The site we are looking at poses a problem of mixed chemistry. It belongs to a bacterial protein annotated as an ABC-three component systems C-terminal domain-containing protein, and its helices and loops set charged groups and exposed backbone right beside aromatic and aliphatic side chains. A binder has to cover the greasy parts while giving the polar parts something in return for the water they lose.

Here is the target: MSNFDNTIGQNGKNNTQTNNITNNYNPTNNGSFSSLLGSDIVFDHNALKEIIILVHKKIGENNHSLEIDRSSIDIDKKNTINNHSKSYFTNVVEKDFYPCFSQLENFIRLKENKELQEKLESIIKDLNRRILAFQEDNIETKFEKILLDISQNIISKNYTLMKSKERQILLLLYYFYTNCLIGKKK

And here is the starting design, a 67-residue minibinder: SPVEALRRLAPKGERLSEAEFRELVEVVRALRDRLGVSDQSIAQFGRSKERFLLFFQPLFAQFLASQ

All structures and binding effects are model predictions, so experiments might show something different.

The binder meets the target with the end of its second helix, the loop that follows, and its third and fourth helices. Each mutant is built from the best design so far, the baseline, and compared with it.

## Mutant 1: Q40Y

Q40Y, in the binder's third helix, is predicted to be very harmful. Gln40 hydrogen-bonds to the backbone of the target's Asn179. With tyrosine, the calculation finds no reliable arrangement of the complex, so we have no new contacts to inspect. Plausibly, a rigid ring cannot place a polar group where the flexible amide does. We keep the starting design.

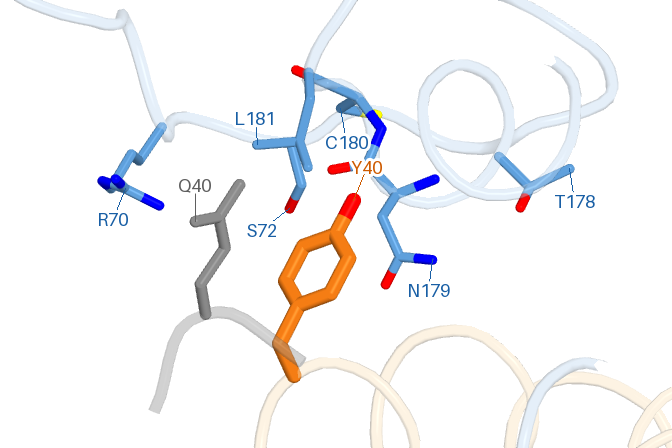
Q40Y near target Arg70, Thr178 and Asn179, with the old side chain gray, the new one orange and target residues blue. Throughout, dashed lines are the polar contacts of just the one model drawn; the text goes by what most predictions agree on, which may be fewer bonds.

## Mutant 2: S38Y

With S38Y, in the binder's loop, computed binding goes up. Ser38 hydrogen-bonds to the target's Glu105 through both backbone and side chain. Tyrosine keeps the backbone bond and lays its ring against Glu105 and Arg109, whose side chains offer carbon surface as well as charge. Binder Gly36 loses its backbone bond to Arg109, but binder Asp33 gains a salt bridge to that arginine. The ring and the ion pair probably outweigh the lost bonds, and this mutant becomes the baseline.

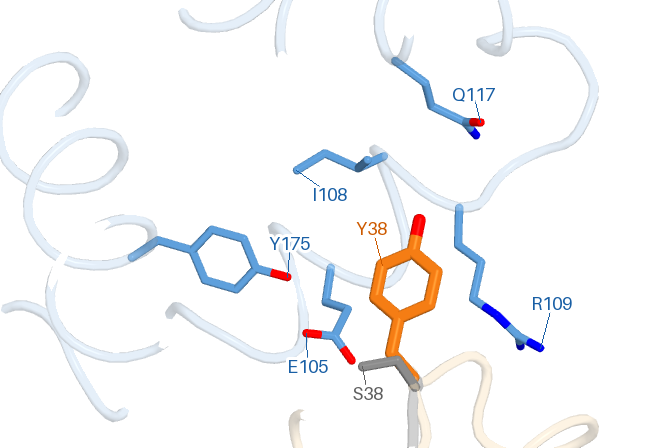
S38Y with target Glu105, Ile108 and Arg109.

## Mutant 3: D33S

The calculation disfavors D33S, in the second helix. Serine is short and neutral, so the new salt bridge to target Arg109 gives way to a glancing contact. That suggests the ion pair contributes something, and Asp33 stays.

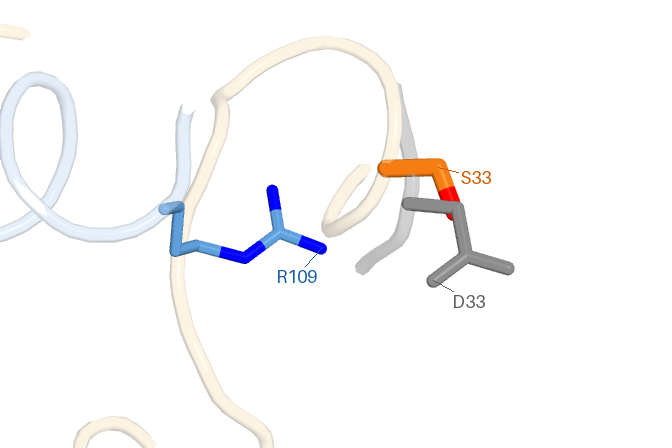
D33S beside target Arg109.

## Mutant 4: R51I

For R51I, in the fourth helix, the predicted effect is strongly negative. Arg51 does two jobs: it rests against the target's Ile75 and Tyr98, and it forms salt bridges with Asp76 and Glu94. Isoleucine offers hydrocarbon but has neither the reach nor the charge, which may be why this mutant cannot be placed on the target with confidence. The baseline stands.

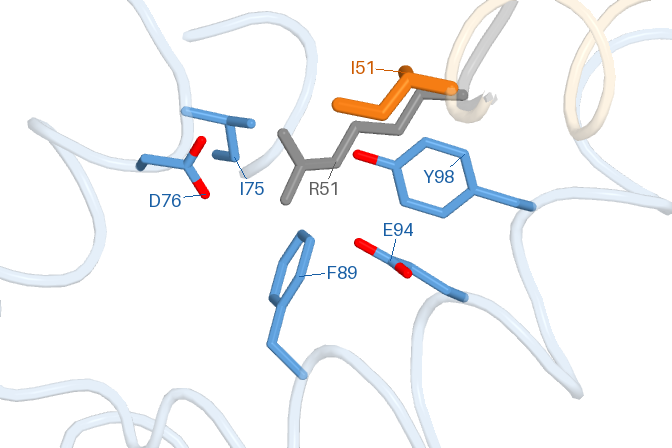
R51I, laid onto the baseline pose, among target Ile75, Asp76, Glu94 and Tyr98.

## Mutant 5: V37Q

Computed binding falls sharply with V37Q, in the loop. Val37 only grazes the target's Glu105, Asn106 and Arg109. Glutamine contacts Ser102 and Glu105, hydrogen-bonds to the Ser102 backbone, and bonds to Arg109 through its own backbone. But the binder shifts, separating its Gly36 from a bond with target Asn106 and its Phe45 from target Asn179. Local gains can come with losses elsewhere, and we keep valine.

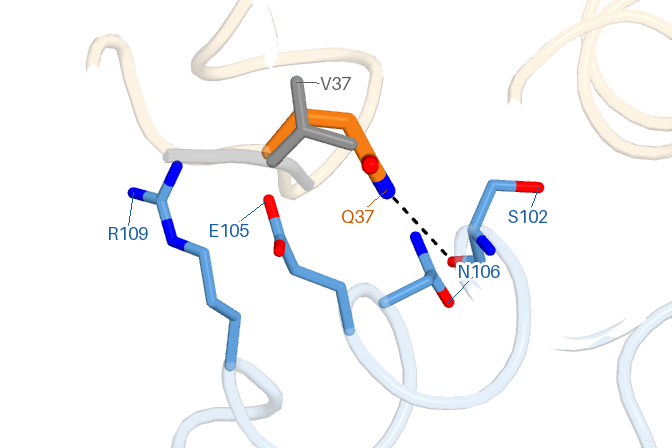
V37Q with target Ser102, Glu105, Asn106 and Arg109, the old binder laid onto the new pose.

## Mutant 6: V37A

V37A is also strongly disfavored. Alanine trades valine's light contacts for a backbone hydrogen bond to target Arg109, and binder Gly36 again loses its bond to Asn106. Since a smaller residue fares as badly as a larger one, crowding alone is an unlikely explanation. Perhaps valine's branched shape helps set the course of the loop, and it stays in the baseline.

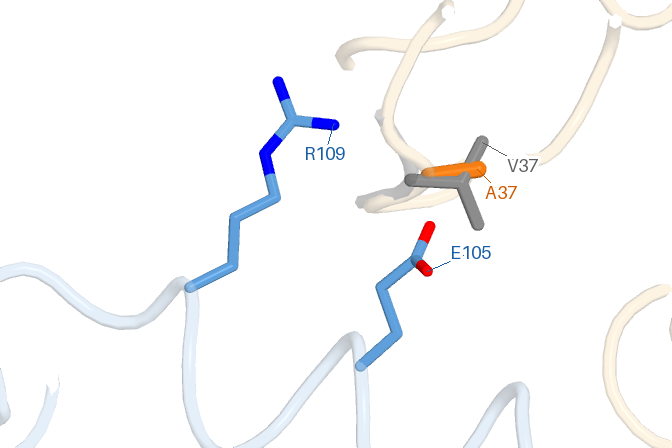
V37A with target Glu105 and Arg109, the old binder laid onto the new pose.

## Mutant 7: Q44P

Q44P, in the third helix, has a large negative predicted effect. Gln44 hydrogen-bonds to the target's Ser72 and to the backbones of Ile73 and Thr178, linking two distant stretches of sequence. The mutant yields no trustworthy complex. Proline removes the side-chain amide and tends to disrupt helices, and we cannot separate those two costs. Gln44 is retained.

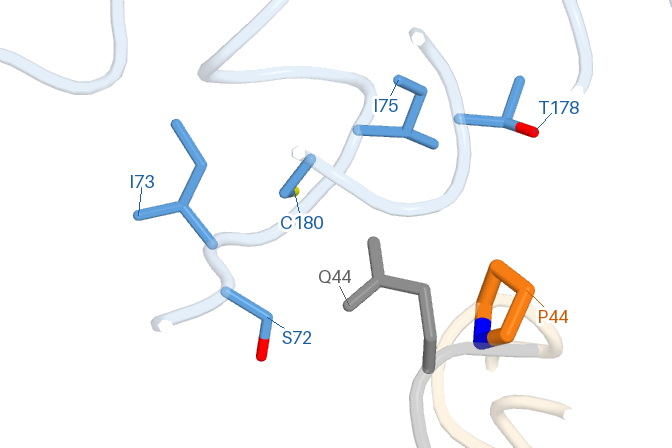
Q44P, laid onto the baseline pose, near target Ser72, Ile73 and Thr178.

## Mutant 8: G36A

G36A adds one methyl group to the loop and is predicted to be very harmful. The Gly36 backbone hydrogen-bonds to target Asn106, whereas alanine merely brushes Asn106 and Arg109. The binder moves, losing the bond from its Leu35 to Asn106, the salt bridge from its Asp33 to Arg109, and the contact from its Phe45 to Asn179. Glycine allows backbone angles that other residues resist, and this turn may depend on them. We leave it in place.

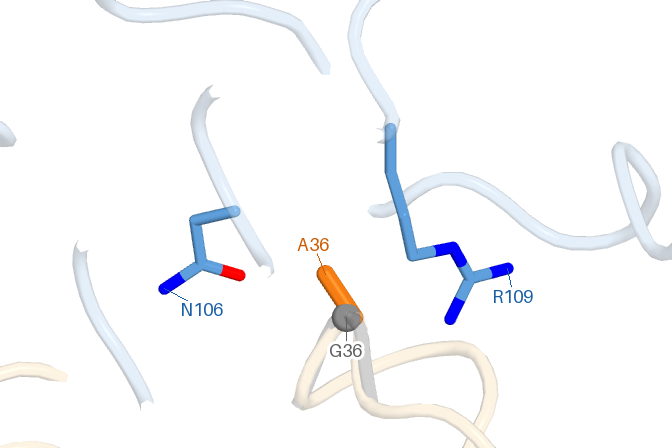
G36A with target Asn106 and Arg109, the old binder laid onto the new pose.

## Mutant 9: R47Q

The calculation strongly disfavors R47Q, in the third helix. Arg47 hydrogen-bonds to target Ser72 and lies along Ile73 and Asp74, where a positive charge should be welcome. The shorter, neutral glutamine hardly reaches Asp74, and binder Gln44 loses its bond to the Thr178 backbone. Polarity alone seems insufficient, so the baseline is unchanged.

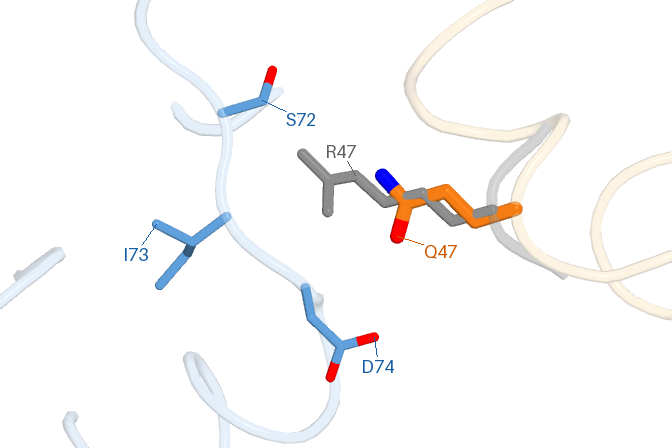
R47Q beside target Ser72, Ile73 and Asp74.

## Mutant 10: R47F

With R47F, computed binding goes down, though less steeply than with glutamine. The ring covers target Ser72, Ile73 and Asp74 but cannot make arginine's hydrogen bond, and binder Gln44 again lets go of Thr178. Together, the two substitutions suggest that both surface coverage and a charged, hydrogen-bonding tip matter here. Arginine provides both and stays.

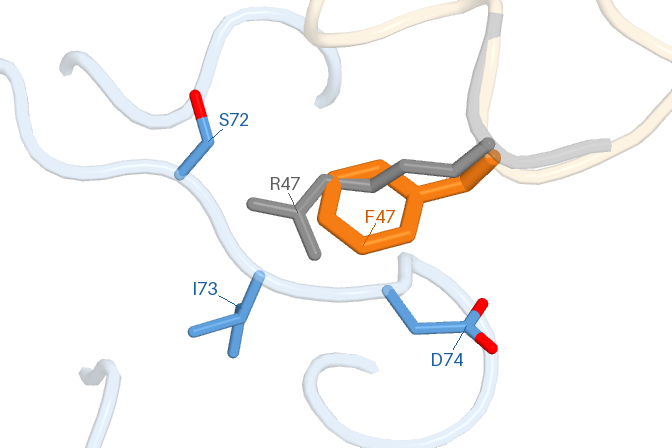
R47F with target Ser72, Ile73 and Asp74, the old binder laid onto the new pose.

## Mutant 11: V37M

V37M, back in the loop, is predicted to do substantial harm. Where valine makes only slight contact, methionine presses against target Ser102 and Glu105 and adds a backbone bond to Arg109, while the binder changes position. No bond is lost elsewhere, so the contacts do not explain the drop. A need for valine's shape would fit all three substitutions here, and we keep it.

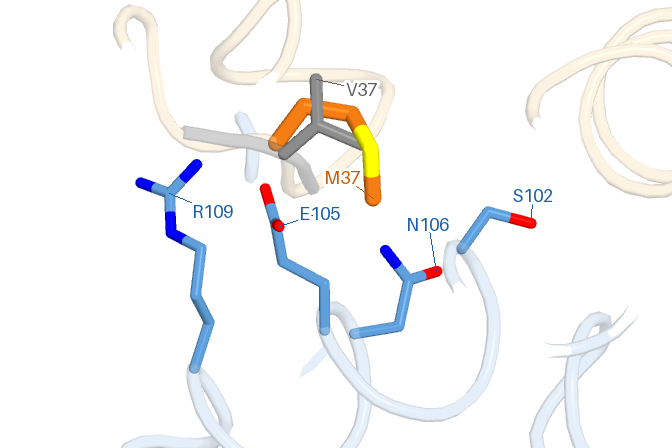
V37M with target Ser102, Glu105, Asn106 and Arg109, the old binder laid onto the new pose.

## Mutant 12: R51Y

R51Y sends computed binding far down. Tyrosine preserves arginine's contacts with target Ile75 and Tyr98, but offers only a hydrogen bond to Asp76 in place of the two salt bridges. The binder shifts, bringing its Phe55 against target Glu105 and pulling its Pro58 off target Pro99. Isoleucine and tyrosine both lack a positive charge, which is probably what this acidic spot needs. Arg51 remains.

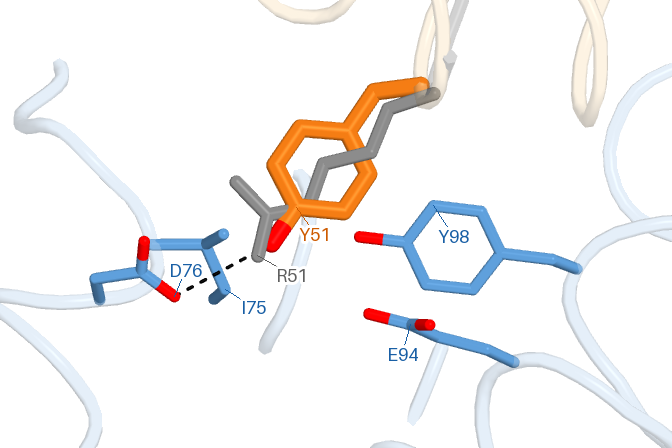
R51Y among target Ile75, Asp76, Glu94 and Tyr98, the old binder laid onto the new pose.

## Mutant 13: Q40V

The predicted effect of Q40V is severely negative. Valine's side chain cannot reproduce glutamine's hydrogen bond to the backbone of target Asn179, and no dependable binding mode emerges. A large ring and a small branched residue now give the same result, pointing to a need for the long, flexible amide. The baseline holds.

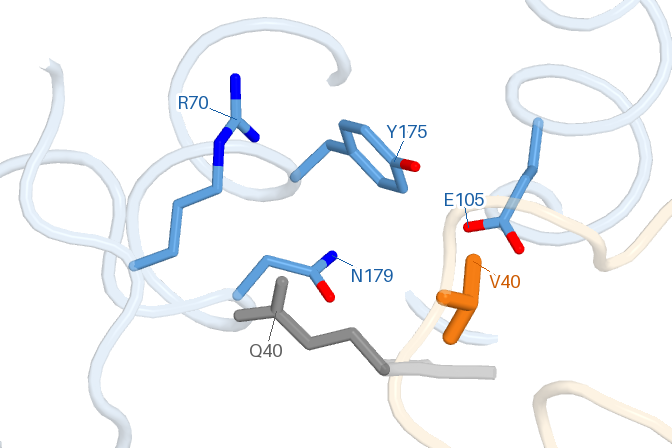
Q40V, laid onto the baseline pose, near target Arg70, Tyr175 and Asn179.

## Mutant 14: F55A

F55A, in the fourth helix, is favored by the calculation. Phe55 sits against target Phe101 and Ser102, and alanine gives up that packing while keeping the backbone bond to Ser102. The binder repositions: its Arg32 gains a backbone bond to target Arg109, and its Gly36 gains a backbone-to-backbone bond with Asn106, although its Ser41 loses a bond to Asn179. One reading is that the bulky ring keeps the second helix and loop from settling against the target. The baseline now carries S38Y/F55A.

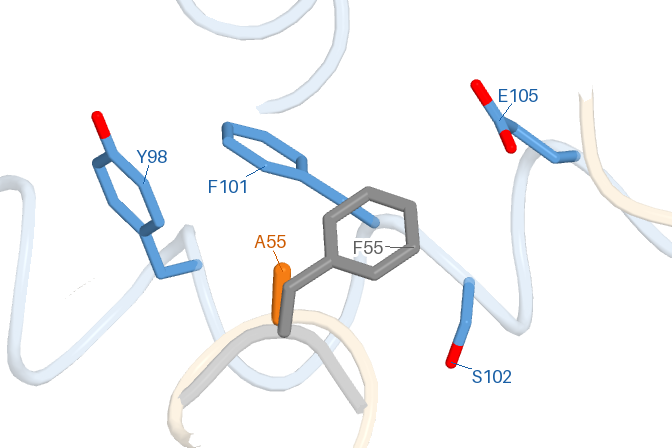
F55A with target Tyr98, Phe101, Ser102 and Glu105.

## Mutant 15: L54T

L54T, next door, is predicted to be highly harmful. Leu54 lies against target Glu94 and Tyr98. Threonine touches Tyr98 and Pro99 instead, the binder shifts, and its Gly36 loses a bond to target Asn106. A shorter, more polar residue likely covers this surface less well, and threonine is also a poorer helix former. We keep leucine.

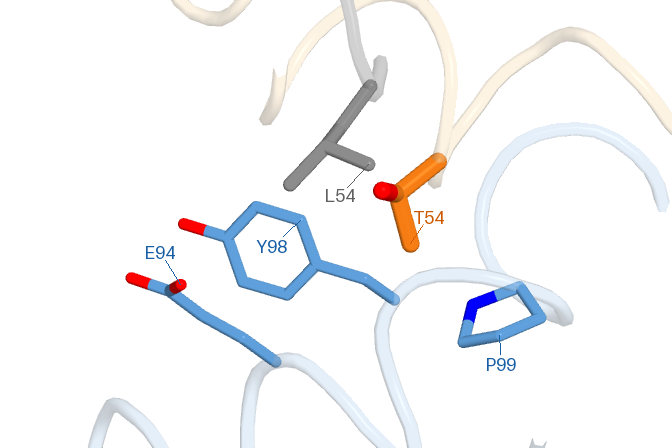
L54T beside target Glu94, Tyr98 and Pro99.

## Mutant 16: S41F

Computed binding drops heavily with S41F, in the third helix. Ser41 hydrogen-bonds to target Glu105. Phenylalanine replaces that bond with packing against Phe101, Ser102, Glu105 and Tyr175, and the binder shifts so that its Val37 also presses on Glu105. Covering a carboxylate while removing one of its partners is usually costly, which may explain the result. Serine stays.

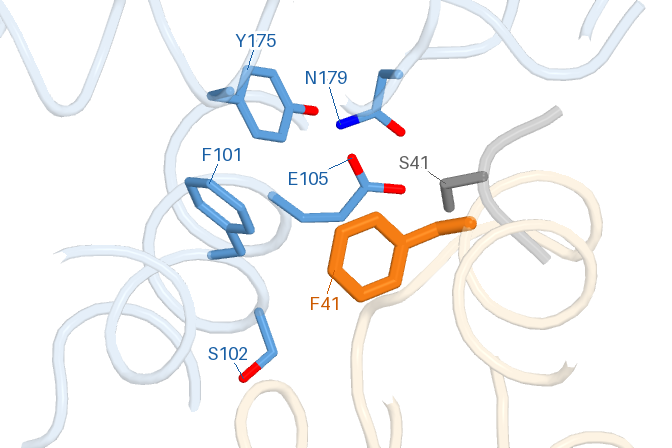
S41F among target Phe101, Ser102, Glu105 and Tyr175.

## Mutant 17: Y38S

Y38S restores the original loop residue and is disfavored by the calculation. Serine recovers its side-chain bond to target Glu105 but loses the ring's packing with Glu105 and Arg109. As the binder moves, its Gly36 rebonds to Arg109 and its Ser41 to Asn179. In exchange, binder Arg32 and Asp33 lose their links to Arg109, and Gly36 loses its backbone-to-backbone bond with Asn106. Tyrosine is thus preferred with either residue at position 55, and we keep it.

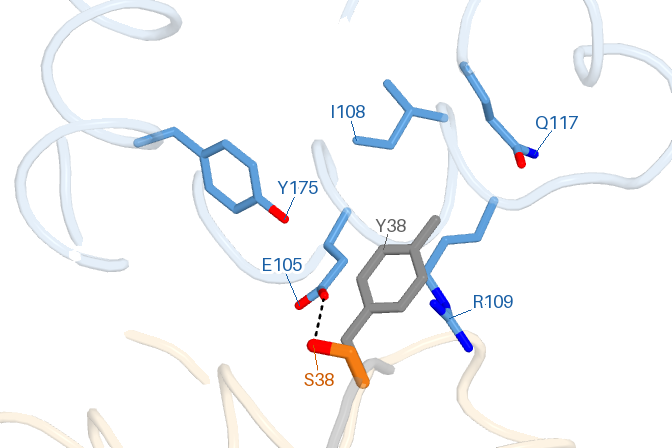
Y38S with target Glu105, Ile108 and Arg109.

## What the target asks for

The best design carries S38Y/F55A. Its interface is modelled with confidence, and its predicted binding is far better than that of the starting design.

Its sequence is: SPVEALRRLAPKGERLSEAEFRELVEVVRALRDRLGVYDQSIAQFGRSKERFLLAFQPLFAQFLASQ

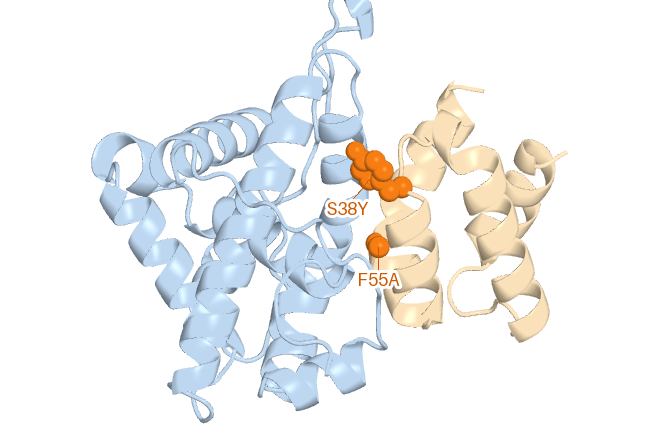
The whole final complex, with the target pale blue, the binder pale orange and the side chains that differ from the start as orange spheres.

Around the target's Glu105, Asn106 and Arg109, the predictions favor a closely fitted binder loop that bonds through its backbone. That means glycine at 36, valine at 37 and tyrosine at 38, flanked by an acidic residue at 33 for Arg109 and a small hydrogen-bond donor at 41 for Glu105.

Along the target's Arg70 to Asp76 stretch and near Asn179, they favor long polar side chains: glutamines at binder positions 40 and 44 to reach exposed backbone, and arginine at 47. Arginine is also preferred at 51, where it pairs with target Asp76 and Glu94.

Over the target's Tyr98 to Ser102, they favor leucine at binder position 54 and a small residue, alanine, at 55. Binder Phe45, Phe56, Pro58 and Leu59 also cover this face, though no mutant tests them.

What the predictions discourage is neutralizing Asp33, Arg47 or Arg51, replacing the two glutamines with side chains that cannot make their bonds, altering Gly36 or Val37, shortening Leu54, or putting a bulky ring at 41. On this target, added contact appears to help only when the rest of the binder can still sit well.